# Nanobody Mutations Against an XRE Family Regulator

The target is an XRE family transcriptional regulator from Eubacteriales.

Target sequence: MIELGEKLKALRTENHLRQDQVARLVNVEKSSISMYETGMRQPSYTTLVRLADVFNVTTDYLLGRKNSSPLDLSGLTAAEAEMINQLVASMTDKNRKLEELKR

Starting nanobody, numbered sequentially along the chain: QVQLQESGGGLVQPGGSLRLSCAASGFTFSDANMRWYRQAPGEEREFVAFIFKSGSAPNYADSVKGRFTISRDNGKNTLYLQMNSLKPEDTAVYFCVANRRYRPNSWGQGTQVTVSS

Structure prediction before any mutation:
């Protein structure tokens, strides 16, 4: 889970936070944050959720699942959600065609 | 367009109080975690206080704990920082910062707080 540690360090640095400040926000020892960032230890599921909440990301993002930032469409009308789905499909299809042209 | 407008800064004597406000627009305020940072001349930006989008679990830098109180009013799209027992060391530009999901942090222009006799 080196990827988790790298993401945590990037998020912390982008937010101008020291390791001890993140530790206080999620109620762990400073040394725990250092170990998470270097991959020497993995956070408990509870700590992982707290980290995600502090940085306003999902646990899937922290864990590197699917390399996507899921859109929250729950506040949209059905028509609006369909428009977003069509845009995503169009961009995805364009990217796929560009990959096919590579030899 | 995200806008964060701080107000309430000024000159105050040591031991005095100020209340900073940050009016937010251009995004769903209740979906963002909010923070206060400060920057004194010649120094790096310093974390001051954090509050979750729900309004729960405020957290503070050690240097301000017990003296400052962060709060938010999601009905008014406003973030607050109550600063009591101010010290000369609190002199800085104070920034309101919005952390929206999957967006870069948005920063206000800052408001100057000067603590001097």
């Amino acid at each position: 889970m080196i990827e988790l540690g790298e993401k945590l360090k990037a998020l912390r640095t982008e937010n101008h936070l020291r390791q001890d400040q993140v530790a206080r926000l999620v109620n762990v020892e400073k040394s725990s944050i250092s170990m998470y960032e270097t991959g020497m230890r993995q956070p408990s599921y509870t700590t992982l959720v707290r980290l995600a909440d502090v940085f306003n990301v999902t646990t899937d993002y922290l864990l590197g699942r699917k390399n996507s930032s899921p859109l929250d469409l729950s506040g949209l009308t059905a028509a609006e959600a369909e428009m977003i789905n069509q845009l995503v499909a169009s961009m995805t299809d364009k990217n796929r065609k560009l990959e096919e042209l590579k030899r | 367009q995200v806008q964060l407008q701080e107000s309430g800064g000024g000159l105050v004597q040591p031991g005095g109080s100020l209340r900073l406000s940050c009016a937010a627009s251009g995004f769903t305020f209740s979906d963002a975690n909010m923070r206060w940072y400060r920057q004194a001349p010649g120094e790096e930006r310093e974390f001051v206080a954090f509050i979750f989008k729900s309004g729960s679990a405020p957290n503070y830098a050690d240097s301000v704990k017990g003296r400052f109180t962060i709060s938010r009013d999601n009905g008014k799209n406003t973030l607050y920082l109550q600063m009591n027992s101010l010290k000369p060391e609190d002199t800085a530009v104070y920034f309101c910062v919005a952390n929206r999901r999957y967006r870069p942090n948005s920063w206000g222009q800052g408001t100057q707080v000067t603590v001097s006799s």

Every structure and binding outcome here is a prediction drawn from a model of the interface, not a measurement.

## The CDR loops around target Asn15 and Asp53 to Asn56

Trial 1. How does mutating the binder's phenylalanine 52 to leucine, in CDR2, affect affinity compared with the starting design?

Prediction: The two match closely, so the starting design remains the current lead. Phe52 rests against target Asp53 and Val54, whereas leucine only grazes Asp53. Binder Arg101 also loses its hydrogen bond to target Asn56. The ring's packing appears dispensable.

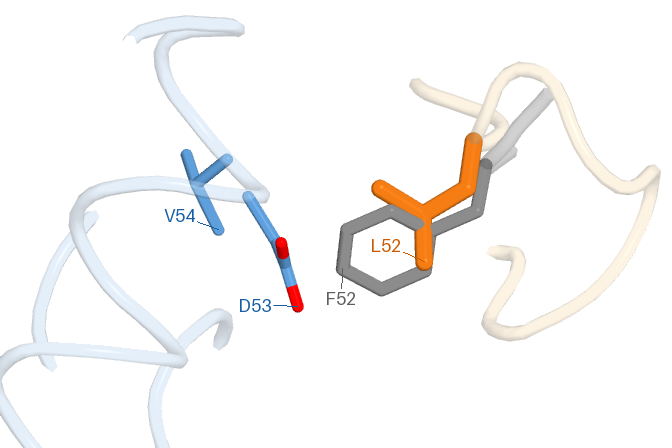
Phenylalanine 52 to leucine, with the old side chain gray, the new one orange, and target Asp53 and Val54 blue. These views use one predicted model apiece and draw its polar contacts as dashes; the discussion ignores those that don't recur across predictions.

Trial 2. Is asparagine 105 to leucine, in CDR3, an improvement on the current lead?

Prediction: Yes, an improvement, and it is carried forward. A hydrogen bond to target Asn15 gives way to packing against that residue. At target Asn56, binder Lys53 gains a hydrogen bond and binder Arg101 loses one. Nonpolar contact may be worth more here than a hydrogen bond that competes with water.

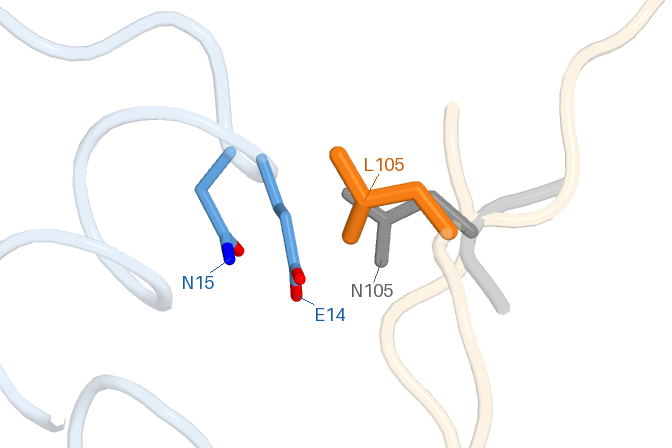
Asparagine 105 to leucine, beside target Glu14 and Asn15.

Trial 3. Consider arginine 35 to glycine, in CDR1. Does it raise, lower or preserve binding?

Prediction: It lowers binding. Arg35 both hydrogen-bonds to target Asn15 and lies against it, while glycine has no side chain to reach across. A new hydrogen bond from binder Asn99 to the target's Val54 backbone apparently cannot compensate.

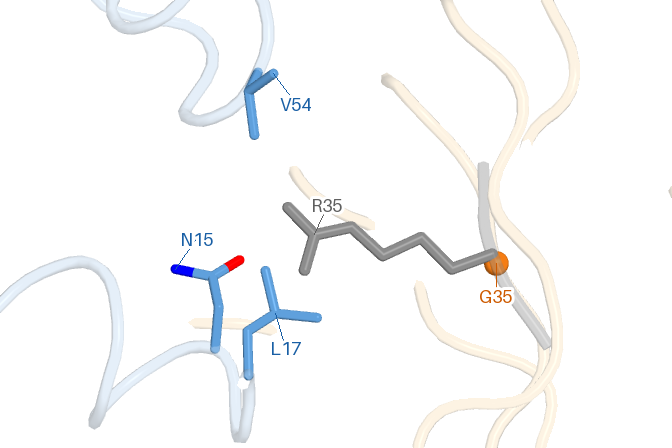
Arginine 35 to glycine, with target Asn15, Leu17 and Val54.

Trial 4. Would asparagine 33 to tyrosine in CDR1, with asparagine 99 to leucine in CDR3, hurt the binder's grip?

Prediction: Yes, it would weaken binding greatly. In the current lead, Asn33 hydrogen-bonds to the backbone of target Asp53 and Val54, and the Asn99 backbone bonds to target Asn56. The mutant cannot be placed reliably on the target, so its contacts are unknown, and neither mutation can be blamed alone.

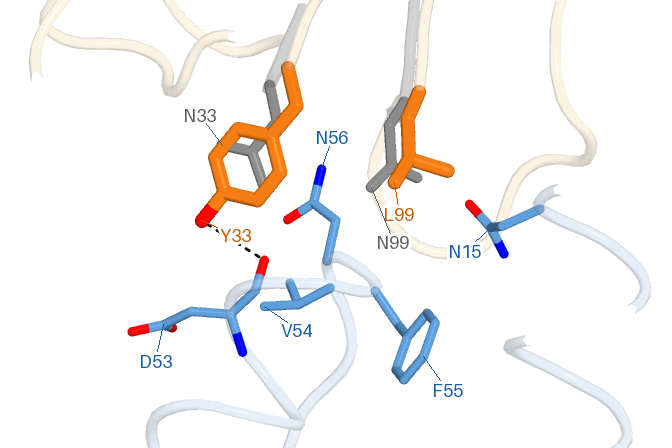
Asparagine 33 to tyrosine and asparagine 99 to leucine, with target Asn15 and Asp53 through Asn56.

Trial 5. Does arginine 100 to glutamine, in CDR3, leave binding unchanged?

Prediction: Yes, essentially unchanged, and Arg100 stays. Either residue only brushes target Asn56, which suggests that the positive charge contributes little. Binder Tyr37 gains packing against target Asn15 without evident benefit.

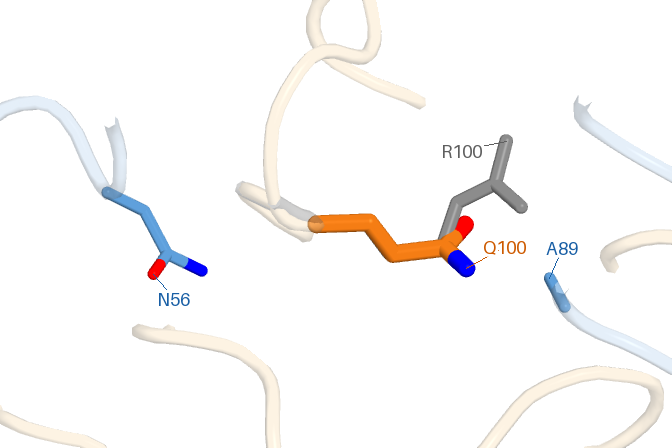
Arginine 100 to glutamine, with the old binder laid onto the new pose and target Asn56 and Ala89 drawn.

## CDR2 and its neighbors around target Leu25 and Val54

Trial 6. Would asparagine 59 to glutamine, in CDR2, make binding worse or better?

Prediction: Neither, so the current lead stands. Both amides lie against target Leu25, and the extra methylene seems tolerated. Elsewhere, binder Tyr102 gains a hydrogen bond to the target's Ser68 backbone, while binder Lys53 loses its bond to target Asn56.

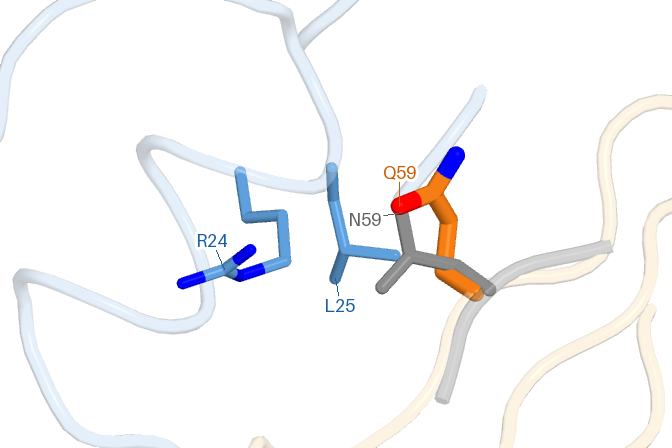
Asparagine 59 to glutamine, beside target Arg24 and Leu25.

Trial 7. How does phenylalanine 52 to aspartate, in CDR2, compare with the current lead in affinity?

Prediction: It matches closely and is not adopted. Aspartate gives up the ring's packing against target Asp53 and Val54 and finds no lasting contact of its own. Together with the leucine result, this suggests that position 52 contributes little despite touching the target.

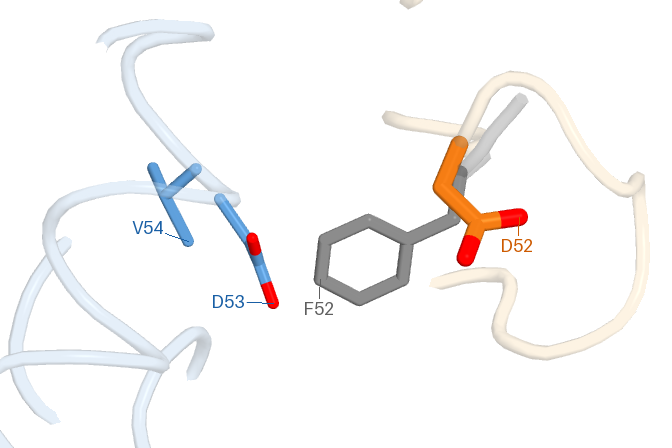
Phenylalanine 52 to aspartate, with target Asp53 and Val54.

Trial 8. Is asparagine 33 to lysine, with phenylalanine 50 to tyrosine in CDR2, an improvement?

Prediction: No, a large step backward. The pair alters Asn33, which bonds to the target backbone, and Phe50, which leans on target Leu25. No dependable bound arrangement emerges. Lysine may be too long to replace the short amide, or tyrosine's hydroxyl may be costly to bury, but this trial cannot separate them.

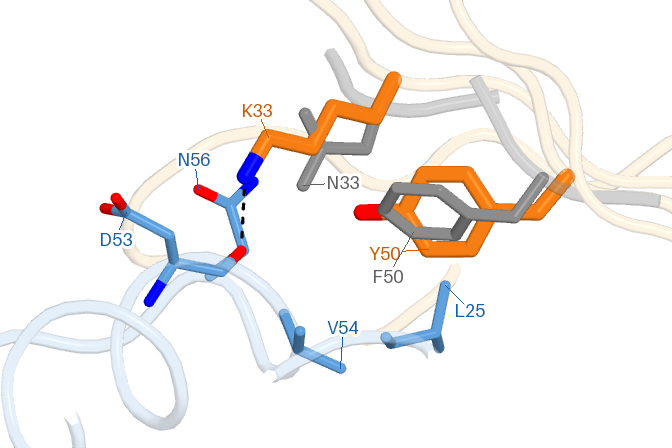
Asparagine 33 to lysine and phenylalanine 50 to tyrosine, with target Leu25, Asp53, Val54 and Asn56.

Trial 9. Consider asparagine 33 to tyrosine with phenylalanine 50 to glutamine. Does the pair raise, lower or preserve binding?

Prediction: It lowers binding sharply. Tyr33 sits against target Asn56 instead of bonding to the backbone of target Asp53 and Val54. Gln50 leaves target Leu25 and scarcely reaches Val54. Binder Asp31 and Lys53 lose their hydrogen bonds to Asn56, and binder Phe52 loses its packing on Val54, so the disruption seems to spread.

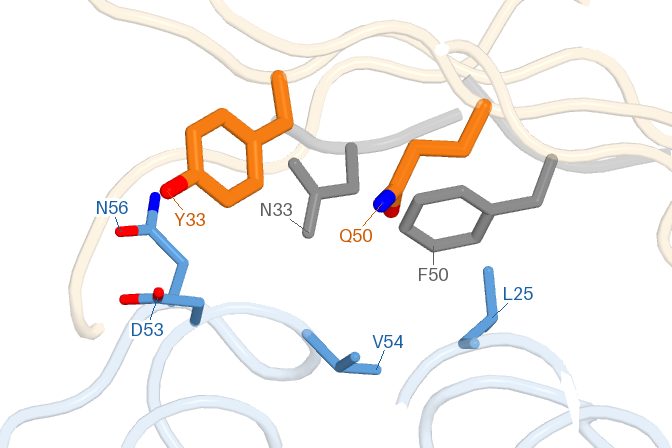
Asparagine 33 to tyrosine and phenylalanine 50 to glutamine, with target Leu25, Asp53, Val54 and Asn56.

## The base of CDR3

Trial 10. Would asparagine 99 to serine, with leucine 105 to aspartate, hurt the binder's grip?

Prediction: Yes, severely. The current lead's Asn99 backbone bonds to target Asn56, and its Leu105 covers target Asn15, but the mutant's placement is too uncertain to assign contacts. Aspartate could replace useful nonpolar surface with a negative charge near target Glu14, although the pair alone cannot establish that.

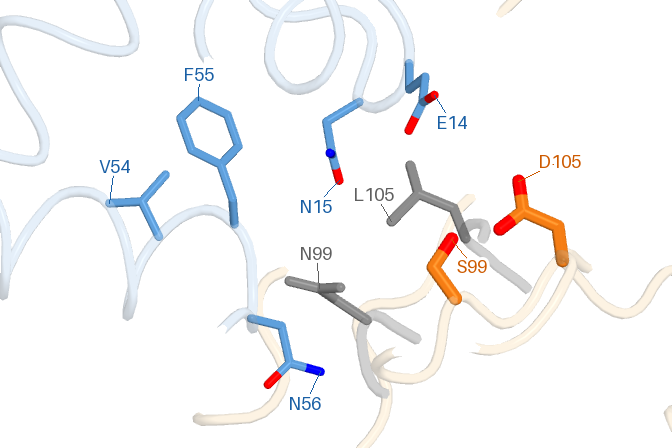
Asparagine 99 to serine and leucine 105 to aspartate, with target Glu14, Asn15 and Val54 through Asn56.

Trial 11. Does asparagine 99 to serine alone leave binding unchanged?

Prediction: No, binding goes down. Serine keeps the backbone hydrogen bond to target Asn56, so the contacts do not explain the loss. The drop is smaller than in trial 10, implying that Asp105 adds harm there.

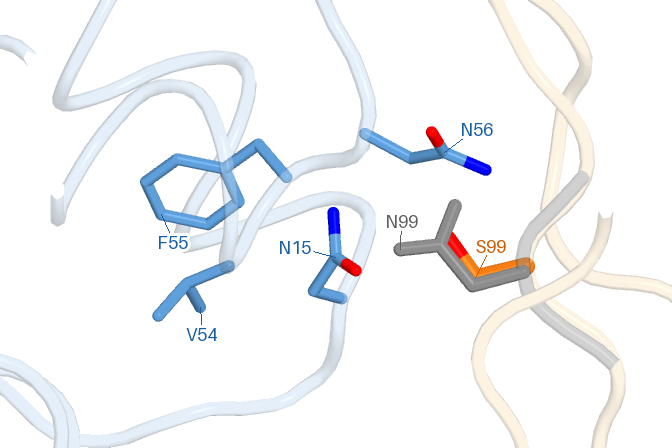
Asparagine 99 to serine, with target Asn15 and Val54 through Asn56.

## Along CDR2

Trial 12. Would asparagine 59 to tryptophan make binding worse or better?

Prediction: Worse. Asn59 touches target Leu25, while tryptophan spreads across Gln21, Arg24 and Leu25 on the same helix. The wider contact does not account for the decline. Since glutamine is tolerated, a rigid, bulky ring may fit this partly polar surface less well than an amide.

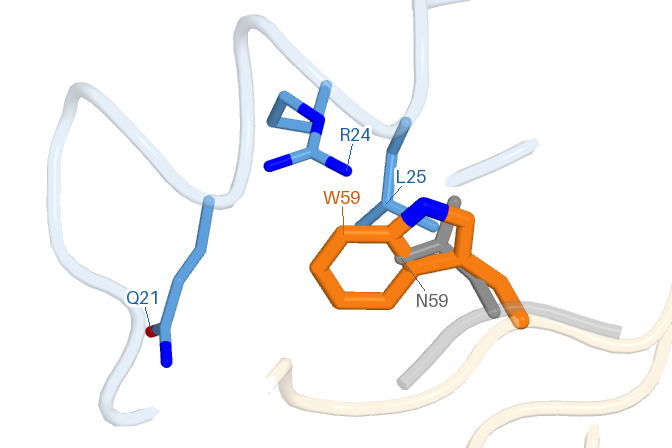
Asparagine 59 to tryptophan, beside target Gln21, Arg24 and Leu25.

Trial 13. How does phenylalanine 50 to tryptophan compare with the current lead in affinity?

Prediction: It falls short. Tryptophan keeps the contact with target Leu25 and also reaches target Val54. Both rings suit these nonpolar partners chemically, so the difficulty may lie in the larger ring's shape.

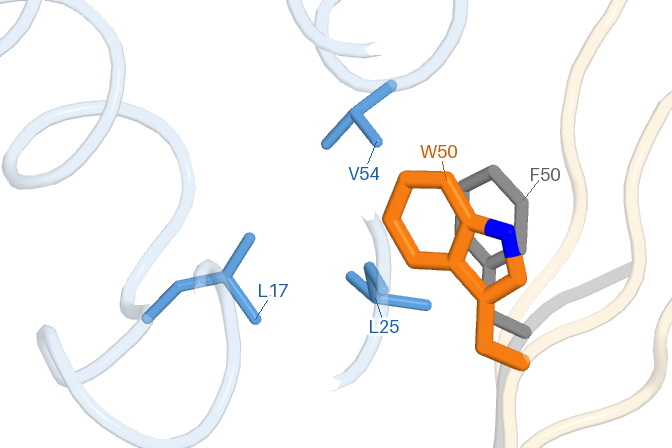
Phenylalanine 50 to tryptophan, with target Leu17, Leu25 and Val54.

Trial 14. Is lysine 53 to asparagine, with alanine 57 to valine, an improvement on the current lead?

Prediction: Yes, and both CDR2 mutations are carried forward. Lys53's hydrogen bond to target Asn56 disappears, and binder Asn53 makes no stable contact, nor does either residue at binder position 57. Elsewhere, binder Pro58 takes over from Asn59 against target Leu25, binder Tyr102 settles onto target Thr58, and binder Asp31 loses its backbone bond to Asn56. The benefit may come indirectly from a reseated loop, and neither mutation can be credited alone.

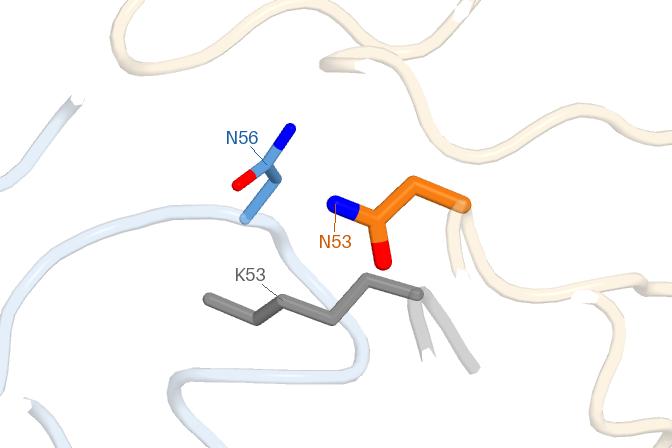
Lysine 53 to asparagine, with target Asn56.

## CDR3 around target Asn56 and Thr58

Trial 15. Consider arginine 100 to lysine with arginine 101 to serine. Does this CDR3 pair raise, lower or preserve binding?

Prediction: It lowers binding. Position 100 still only skims target Asn56, while Ser101 hydrogen-bonds to it in place of arginine's packing. Binder Asn59 gains contact with target Arg24, but binder Asp31 and Asp62 now approach target Asp72 and Asp20, respectively. Repulsion between like charges and the lost packing may outweigh the gains.

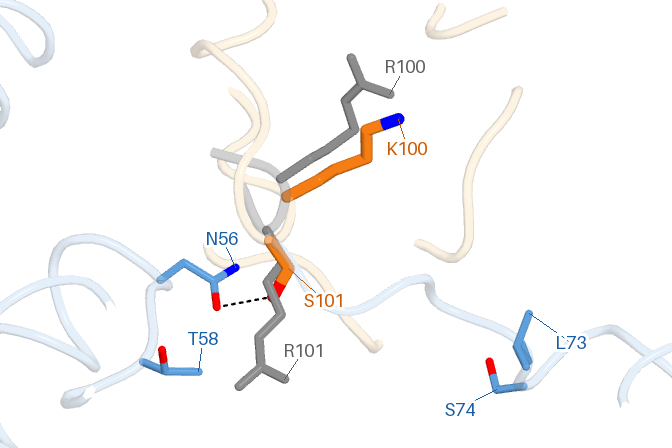
Arginine 100 to lysine and arginine 101 to serine, with target Asn56, Thr58, Leu73 and Ser74.

Trial 16. Would asparagine 33 to threonine, with arginine 101 to tyrosine, hurt the binder's grip?

Prediction: Yes, it would weaken binding greatly. In the current lead, Asn33 bonds to the target's Asp53 backbone and Arg101 lies along target Asn56. The model finds no convincing placement for the mutant. Threonine may be too short for that backbone bond, though tyrosine could also be responsible.

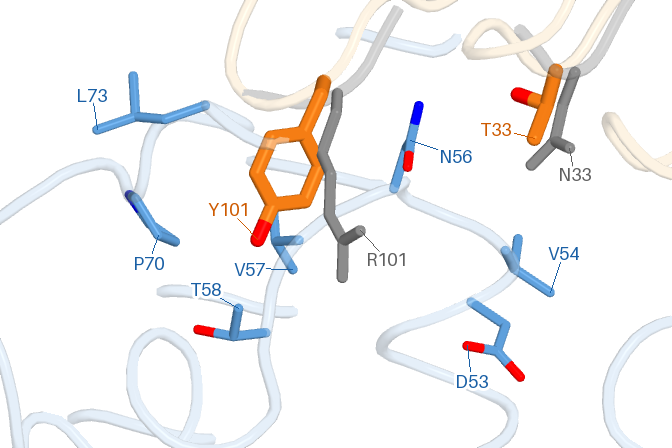
Asparagine 33 to threonine and arginine 101 to tyrosine, with target residues including Asp53, Val54, Asn56 and Thr58.

Trial 17. Does tyrosine 102 to methionine, in CDR3, leave binding unchanged?

Prediction: No, binding goes up, and the mutation is kept. The backbone-to-backbone hydrogen bond with target Asn56 survives. Methionine gives up tyrosine's hydrogen bond to target Thr58, but still packs there and extends to target Val57 and Tyr61. Its flexible, nonpolar chain probably follows this surface better than a rigid ring.

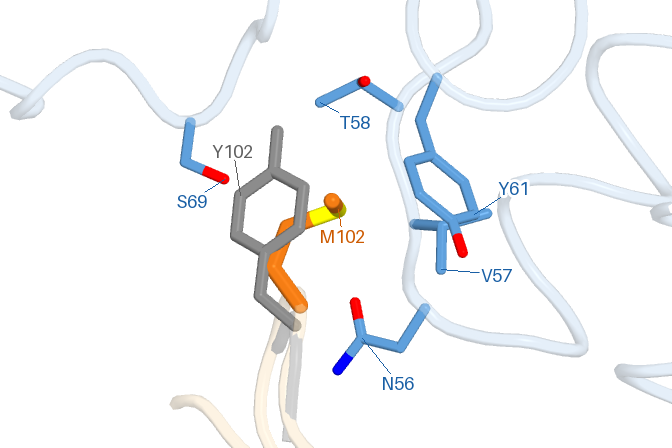
Tyrosine 102 to methionine, with target Asn56, Val57, Thr58, Tyr61 and Ser69.

## The whole interface

The best design carries lysine 53 to asparagine, alanine 57 to valine, tyrosine 102 to methionine and asparagine 105 to leucine. It is predicted to bind far better than the starting nanobody, and its interface is modeled with confidence.

Final sequence: QVQLQESGGGLVQPGGSLRLSCAASGFTFSDANMRWYRQAPGEEREFVAFIFNSGSVPNYADSVKGRFTISRDNGKNTLYLQMNSLKPEDTAVYFCVANRRMRPLSWGQGTQVTVSS

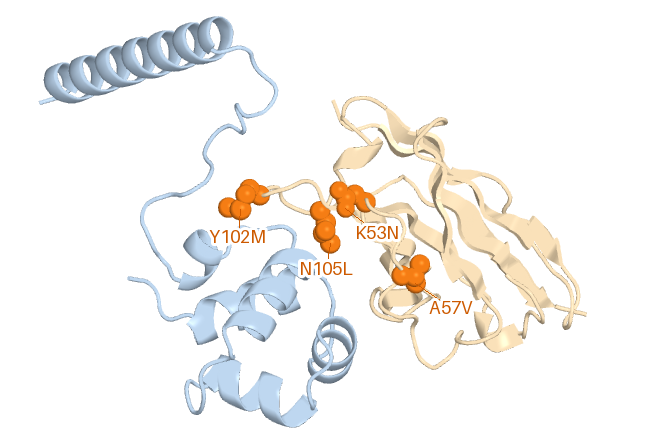
The final complex, with the target pale blue, the binder pale orange and the mutated side chains as orange spheres.

The predictions favor nonpolar CDR3 side chains beside preserved hydrogen bonds: methionine at 102 against target Val57, Thr58 and Tyr61, and leucine at 105 against target Asn15. They favor keeping binder Arg35, which bonds to Asn15 and the target's Val54 backbone, and binder Asn99 beside target Asn56. Binder Asn33 also looks important, since every variant replacing it fares far worse, though always with a second mutation.

Against target Leu25, the predictions prefer phenylalanine at binder position 50 and an amide at 59. Binder Asn53 and Val57 are favored as a pair, while positions 52 and 100 tolerate the single mutations tried. The framework's contacts remain untested: Tyr37, Phe47 and Trp107 cover target Asn15 through Leu17 and Gln21, and Asp62 forms a salt bridge with target Arg24.

The predictions disfavor tryptophan at 50 or 59, glycine at 35 and serine at 99. Less directly, they argue against aspartate at 105 and against bringing acidic residues of the two proteins together.